# Swapping residues in a nanobody against an acyl-CoA dehydrogenase

Target, acyl-CoA dehydrogenase from a Myxococcales bacterium: MIGRDTVTQKLAQVLGREAALELVARTMGEAGLETLNTPDDQLRFANALIPLGGLYEAVGRALKIQAILNGGSDDANASRA

Starting nanobody, numbered sequentially: EVQLVESGGGLVQPGGSLRLSCAASGRTFSIAIMAWFRQAPGQEREFVAGILVAFDYTLYADSVRGRFTNSRDNSKNTLYLQMNSLRAEDTAVYYCAAMLPPTSPSAEAPEDYNYWGQGTLVTVSS

This is the structural model for those sequences.
Amino acid sequence: MIGRDTVTQKLAQVLGREAALELVARTMGEAGLETLNTPDDQLRFANALIPLGGLYEAVGRALKIQAILNGGSDDANASRA
Amino acid sequence: EVQLVESGGGLVQPGGSLRLSCAASGRTFSIAIMAWFRQAPGQEREFVAGILVAFDYTLYADSVRGRFTNSRDNSKNTLYLQMNSLRAEDTAVYYCAAMLPPTSPSAEAPEDYNYWGQGTLVTVSS
Repeated sequence: MIGRDTVTQKLAQVLGREAALELVARTMGEAGLETLNTPDDQLRFANALIPLGGLYEAVGRALKIQAILNGGSDDANASRA
Repeated sequence: EVQLVESGGGLVQPGGSLRLSCAASGRTFSIAIMAWFRQAPGQEREFVAGILVAFDYTLYADSVRGRFTNSRDNSKNTLYLQMNSLRAEDTAVYYCAAMLPPTSPSAEAPEDYNYWGQGTLVTVSS
């Protein structure tokens, strides 16, 4: 199950709790997300992390892989039309 | 209080393979990142590969991508580095390292890692 709390807990294991809470809130706001309850939500969240580089890119790519495996649609595929 | 013990180093010919192990013990559930670094004579420690433990996701330095593979045994606190297609420039002492949160930096900076193993020597020579 992917949700905001689960993503935040995983990020906290890397960044610490305060930084994880701030990153999740900022990234959801920038991606226009109200929830992280679906694979598509998680994919949009992940795609917003990747350009930040460093550990944020790594976390974003890990989350992207999980989201795609759970049925999320990659934005690159959506643009092929 | 994390203990890291490397093993698996040795002498190998160019093109050969070696598998390194890093056994972790102690408070291992708090580890954010486990990584391999290497240090050749006269050089600074260089990031080789790391794993984001919570995500089970591996990062590789460009110089080893496609040749080296990180893996973990989920039932053990052991990180493995499979090294294939070895080259002379891979000769180095290889170190296992662990980083604890809340540090939010690059995985590649050795000064951010809290715990280090003793190192294991890999020599690639004909």

Every structure and binding outcome here is computed, not measured.

## Step 1: Phe55Asp, Tyr57Arg, Pro105Trp

In the binder's CDR2, Phe55 sits against target Lys10, Leu11, Val14, Val59, Ala62 and Leu63, and Tyr57 against target Ala58, Arg61, Ala62 and Ile65. Pro105, in CDR3, grazes target Leu55. The variant shows far poorer predicted binding than the starting design, our reference. No reliable pose emerges; charges probably suit this largely hydrophobic surface badly.

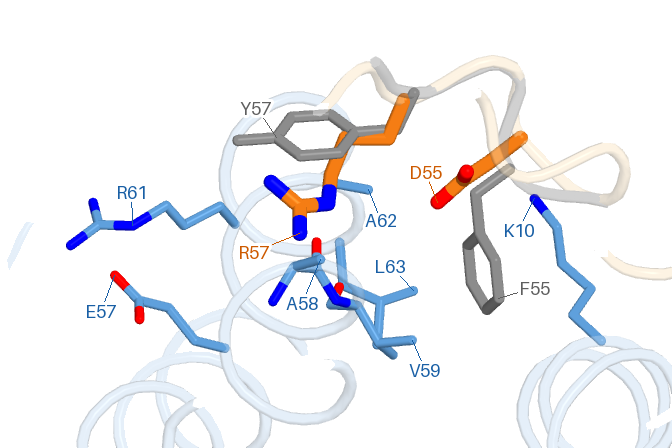
Phe55Asp and Tyr57Arg overlaid on the reference pose near target Val59, Arg61 and Ala62, with old side chains gray, new ones orange and target residues blue. In every panel, a dashed line is a polar contact in that particular model; some don't hold up in repeat predictions, and the text doesn't count them.

## Step 2: Ala54Ile, Pro101Tyr, Thr103Ile

Ala54 and Pro101 both touch target Gln13, while Thr103 brushes target Val14 and Leu15. The binder bearing these swaps is predicted to engage the target far less tightly. It cannot be placed reliably, perhaps because three larger side chains crowd one helix end.

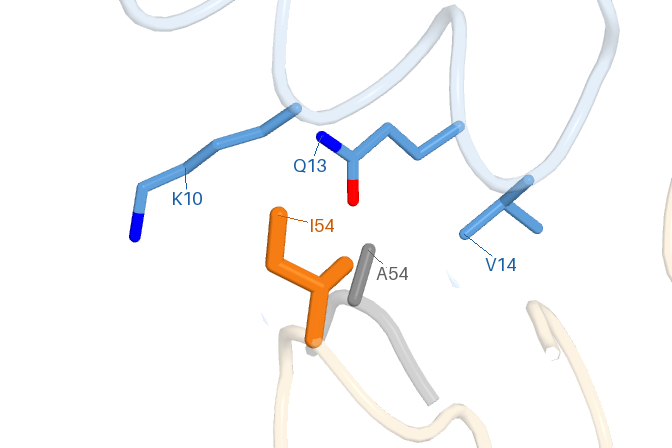
Ala54Ile beside target Lys10, Gln13 and Val14.

## Step 3: Ala32Asp, Leu59Phe

Ala32, in CDR1, skims target Gln13 and Val14, and Leu59 rests on target Ala58. The predicted effect is to reduce binding. The pose is uncertain, and either the new charge or the larger ring could be responsible.

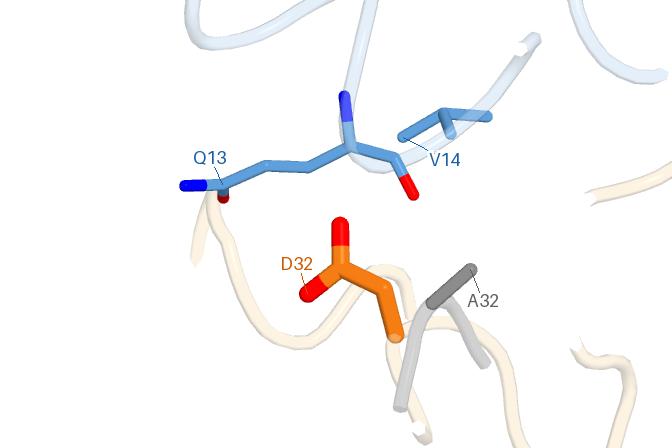
Ala32Asp near target Gln13 and Val14.

## Step 4: Tyr57Leu, Ser104Glu

Tyr57 lies along the target helix from Ala58 to Ile65; Ser104 has no stable partner. Swap in leucine and glutamate and the binder is predicted to end up much weaker. There is no trustworthy pose, but I suspect Tyr57Leu, which removes an established contact surface.

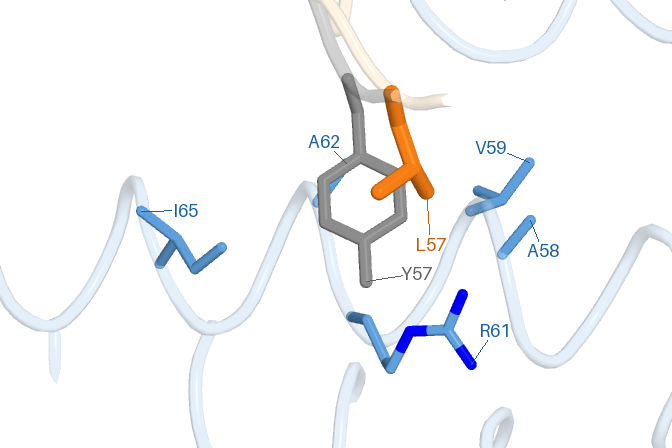
Tyr57Leu with target Ala58, Arg61, Ala62 and Ile65.

## Step 5: Phe29Ser, Pro105Asp

Phe29 makes no steady contact, and Pro105 only grazes target Leu55. This variant is expected to gain affinity, and it becomes the reference. Ser29 stays clear of the target, while Asp105 forms a main-chain hydrogen bond with target Leu55. Proline lacks an amide hydrogen and restrains the backbone, so its removal may let the loop settle, though neither swap is tested alone.

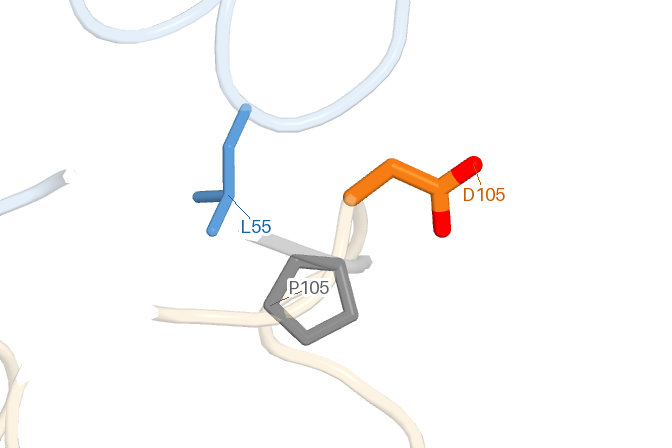
Pro105Asp beside target Leu55.

## Step 6: Ser29Lys, Phe55Tyr, Ser106Asp

Ser29 is off the interface, Phe55 bridges two target helices, and Ser106 brushes target Leu55. The variant shows poorer predicted binding. Tyr55 keeps most of the ring's contacts and hydrogen-bonds to the backbone of target Leu11; Lys29 and Asp106 find no steady partner. Burying a hydroxyl may cost more than that bond returns, though the new charges could also matter.

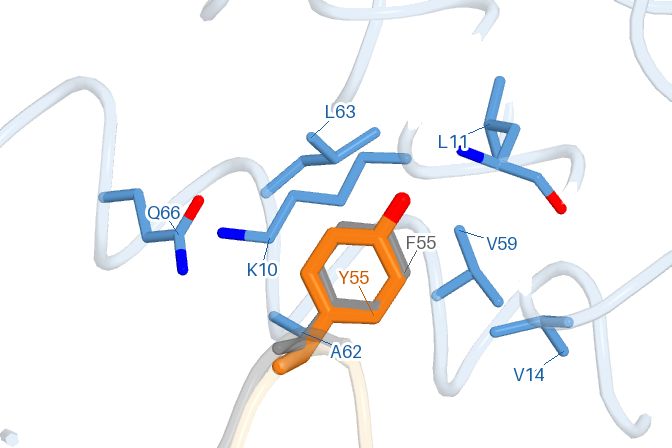
Phe55Tyr among target Lys10, Leu11, Val14, Val59 and Leu63.

## Step 7: Phe55Val, Tyr57Phe, Leu59His

Phe55 fills its hydrophobic patch, Tyr57 covers target Arg61, Ala62 and Ile65, and Leu59 now just reaches target Ala58. With these swaps the binder is predicted to hold the target far less tightly. No dependable pose results. Valine probably leaves much of the patch uncovered, so we cannot judge the milder Tyr57Phe.

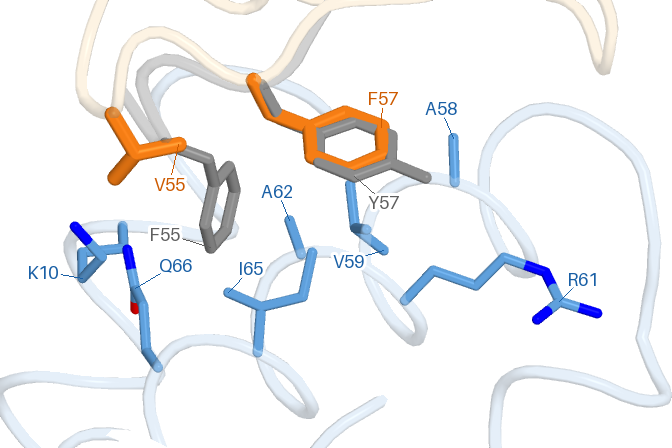
Phe55Val and Tyr57Phe overlaid on the reference pose near target Lys10, Val59, Arg61 and Ala62.

## Step 8: Ile31Val, Asp105Ser

Ile31 skims target Gln13, and Asp105 hydrogen-bonds to target Leu55 through the main chain. These swaps do essentially nothing to predicted binding, and the reference stays. Val31 withdraws and Phe55 loses target Leu11, but Ser105 keeps the hydrogen bond, suggesting that the carboxylate is dispensable.

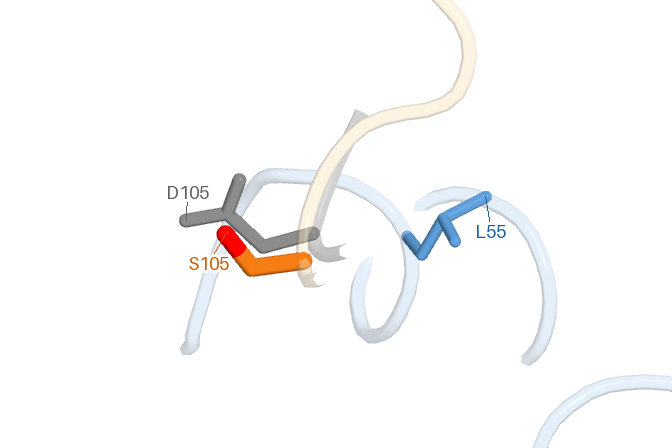
Asp105Ser beside target Leu55.

## Step 9: Ser29Tyr, Leu52Tyr

Ser29 has no partner, whereas Leu52, in CDR2, sits on target Ala58 and Val59. Put tyrosine at both and the model gives a much weaker binder. Tyr29 grazes target Gln13, and Tyr52 trades target Val59 for Val14. Pro101 gains target Val14, but Ile33 and Thr103 lose their packing on target Leu55, as though the ring at 52 pushes its neighbours out of place.

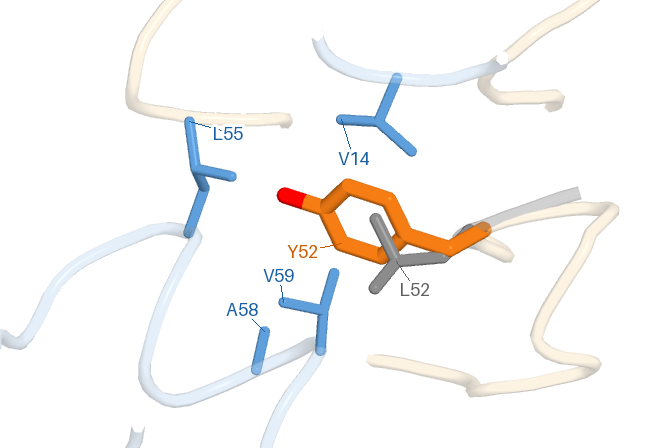
Leu52Tyr with target Val14, Leu55, Ala58 and Val59.

## Step 10: Tyr57Ile, Thr103Ile, Ser106Gly

Tyr57 covers target Arg61, Ala62 and Ile65. Thr103 now contacts target Val14 and Leu55 and hydrogen-bonds to the Val14 backbone, while Ser106 brushes that same leucine. The variant is expected to lose a great deal of affinity. Its pose is unresolved; as in step 4, an aliphatic side chain may be a poor substitute for the flat ring at 57.

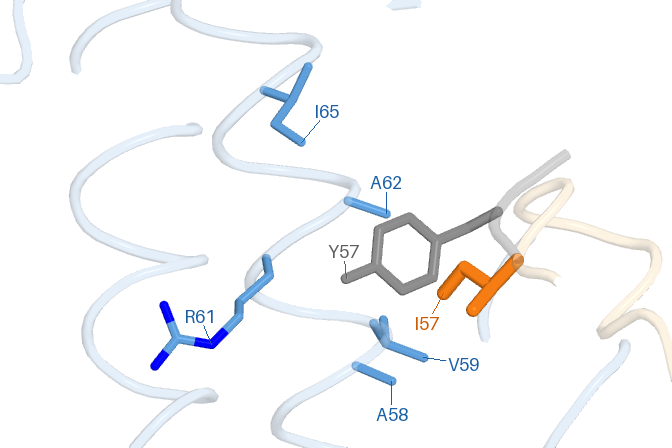
Tyr57Ile with target Arg61, Ala62 and Ile65.

## Step 11: Ala54Val, Thr103Val, Ser106Arg

Ala54 touches target Gln13 and hydrogen-bonds through its backbone to target Lys10. Thr103 and Ser106 flank target Leu55. The variant shows poorer predicted binding. Val54 exchanges its hydrogen bond for packing on target Lys10, and Val103 keeps its packing and a main-chain bond to target Val14. Pro102 gains target Leu15, but Ala32, Ile33 and Phe55 each shed a contact. Arg106, charged and without a partner, is a plausible liability.

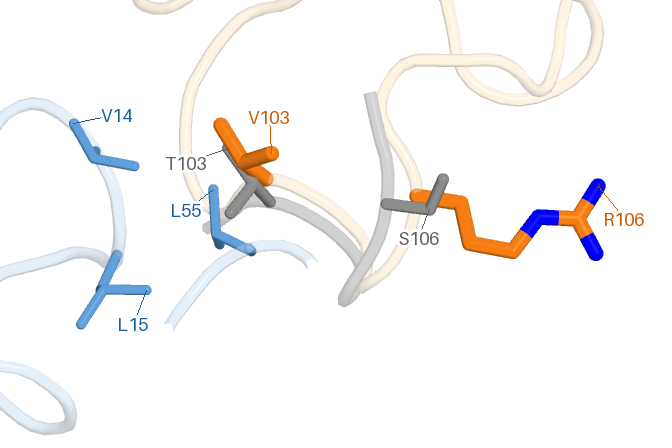
Thr103Val and Ser106Arg near target Val14, Leu15 and Leu55.

## Step 12: Ala54Gln, Thr103Ile, Ala107Ile

Ala54 meets target Lys10 and Gln13, Thr103 meets target Val14 and Leu55, and Ala107 only skims that leucine. The binder bearing these swaps engages the target far less tightly in the model. Yet all three new residues keep much the same partners, while Pro101 gains target Val14 and Ile33 loses target Leu55. The contacts do not explain so large a drop.

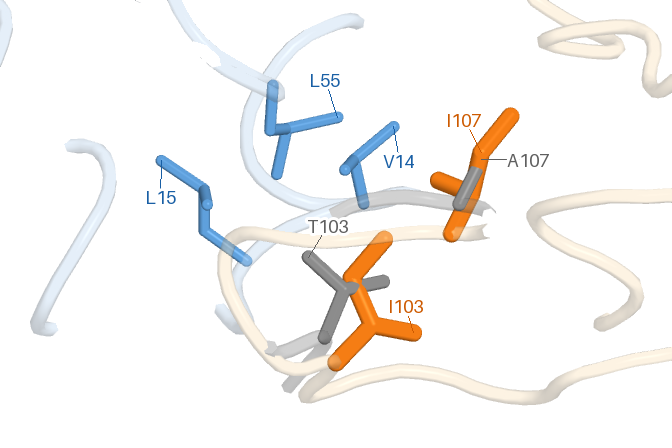
Thr103Ile and Ala107Ile near target Val14, Leu15 and Leu55.

## Step 13: Phe55Asn, Asp105Met, Ser106Val

Phe55 spans the two target helices, while Asp105 bonds to target Leu55 and Ser106 brushes it. The predicted effect is to reduce binding sharply. No convincing pose forms, most likely because a small polar amide cannot stand in for the phenyl ring.

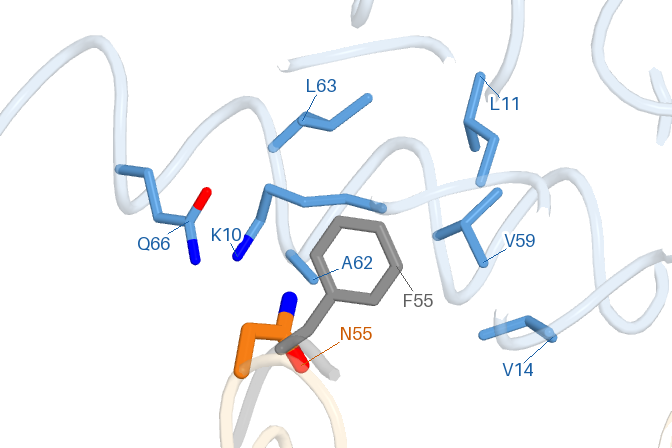
Phe55Asn overlaid on the reference pose among target Lys10, Leu11, Val14, Val59 and Leu63.

## Step 14: Thr58Ser, Thr103Val, Ala107Tyr

Thr58 makes no steady contact, Thr103 lies against target Val14 and Leu55, and Ala107 barely reaches that leucine. Swap in all three and the binder is predicted to end up stronger, giving a new reference. Ser58 stays out of contact, Val103 and Pro102 behave as in step 11, and Tyr107 now lies on target Leu55. Ala32 and Ile33 each lose a contact. Better hydrophobic cover from CDR3 probably outweighs that loss, although no single swap can claim the gain.

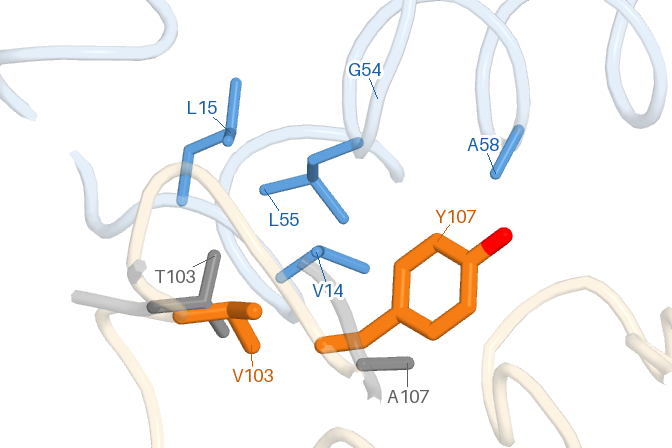
Thr103Val and Ala107Tyr with target Val14, Leu15, Leu55 and Ala58.

## Step 15: Ala54Val, Met99Ile, Glu108Asp

Ala54 touches target Gln13 and hydrogen-bonds to target Lys10; Met99 and Glu108 have no stable partners. This variant is expected to gain affinity and takes over as the reference. Val54 again trades the bond for packing, Tyr107 extends to target Ala58, and Phe55 lets go of target Val14. Ile99 and Asp108 make no steady contact but might shape CDR3. Both valines from step 11 now belong to an improved design, which casts more suspicion on Arg106, though the background differs.

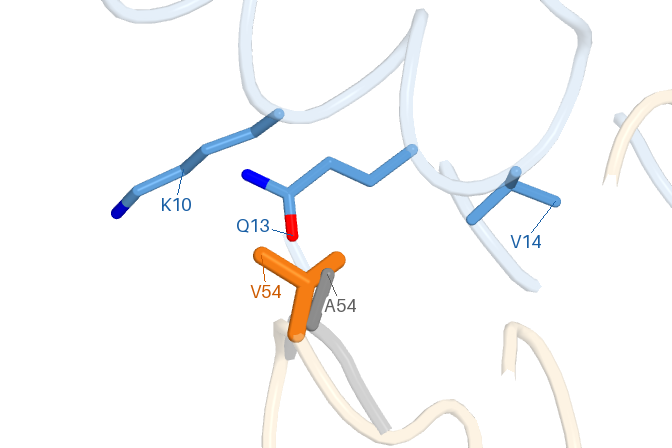
Ala54Val beside target Lys10, Gln13 and Val14.

## Step 16: Phe55Thr, Pro101Leu, Val103His

Phe55 now contacts target Lys10, Val59, Ala62, Leu63 and Gln66. Pro101 rests on target Gln13 and Val14, and Val103 on target Val14 and Leu55. The variant shows far poorer predicted binding, and it docks differently. Thr55 moves to target Ile2 and Gln66, hydrogen-bonding to the latter; Leu101 finds target Leu55, and His103 grazes target Glu57 and Arg61. Changing anchors in both loops probably undoes the original fit.

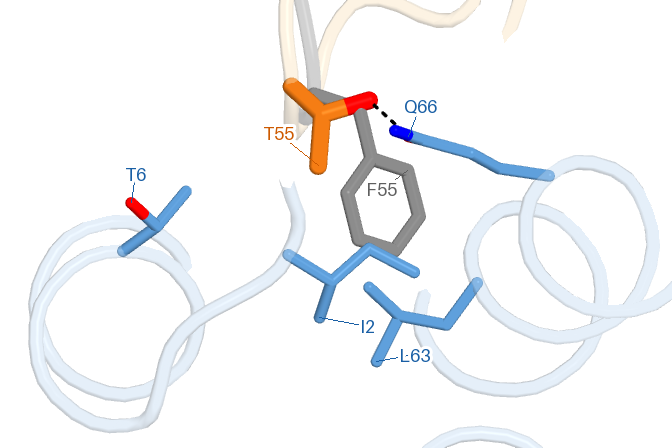
Phe55Thr, with the old binder overlaid on the new pose, near target Ile2, Thr6, Leu63 and Gln66.

## Step 17: Ile99Leu, Val103Pro, Asp105Gly

Ile99 is off the interface, while Val103 and Asp105 make main-chain hydrogen bonds to target Val14 and Leu55, respectively. The binder bearing these swaps is predicted to engage about as tightly as the reference, which stays. Leu99 remains out of contact, Pro103 sits on target Leu15 and Leu55, and Gly105 only skims the latter. Both bonds vanish and Pro101 loses target Gln13, but Ala32 and Phe55 regain target Val14. Packing can apparently compensate for those bonds.

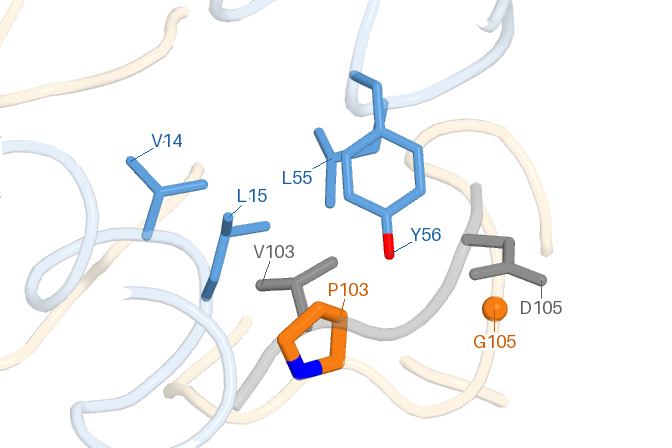
Val103Pro and Asp105Gly near target Val14, Leu15, Leu55 and Tyr56.

## The final design and what the target wants

The best design is that of step 15, carrying Phe29Ser, Ala54Val, Thr58Ser, Met99Ile, Thr103Val, Pro105Asp, Ala107Tyr and Glu108Asp. It is predicted to bind far better than the start, with a confidently modelled interface.

Final sequence: EVQLVESGGGLVQPGGSLRLSCAASGRTSSIAIMAWFRQAPGQEREFVAGILVVFDYSLYADSVRGRFTNSRDNSKNTLYLQMNSLRAEDTAVYYCAAILPPVSDSYDAPEDYNYWGQGTLVTVSS

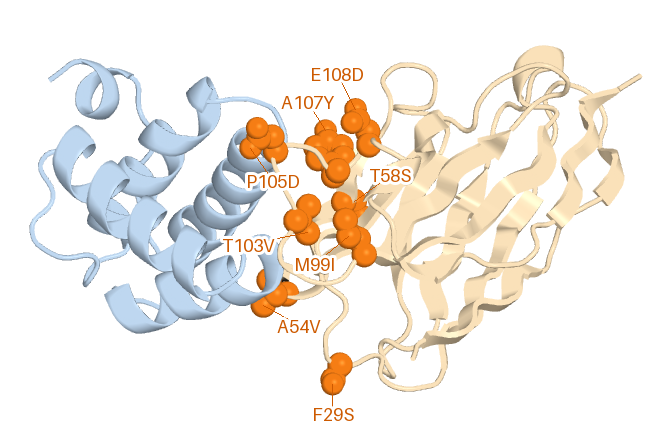
The final complex, with the target pale blue, the binder pale orange and side chains that differ from the start as orange spheres.

The predictions favor hydrophobic cover of the target's helices by two loops. In CDR2, that means Phe55 over target Val59, Ala62 and Leu63, Tyr57 along target Arg61, Ala62 and Ile65, and leucines at 52 and 59 against target Ala58. Every variant that alters one of these fares worse, though always with other swaps present. Valine suits position 54, beside target Lys10 and Gln13.

In CDR3, they favor Pro101 and Pro102 against target Gln13 to Leu15, a compact nonpolar residue at 103, and Tyr107 over target Gly54, Leu55 and Ala58. Position 105 accepts aspartate, serine or glycine, and the loop's main-chain hydrogen bonds appear replaceable.

The predictions argue against small or polar replacements for the CDR2 rings, extra bulk at 52, side chains larger than valine at 54 or 103, and charge at 106, each seen only in designs with weaker modelled binding.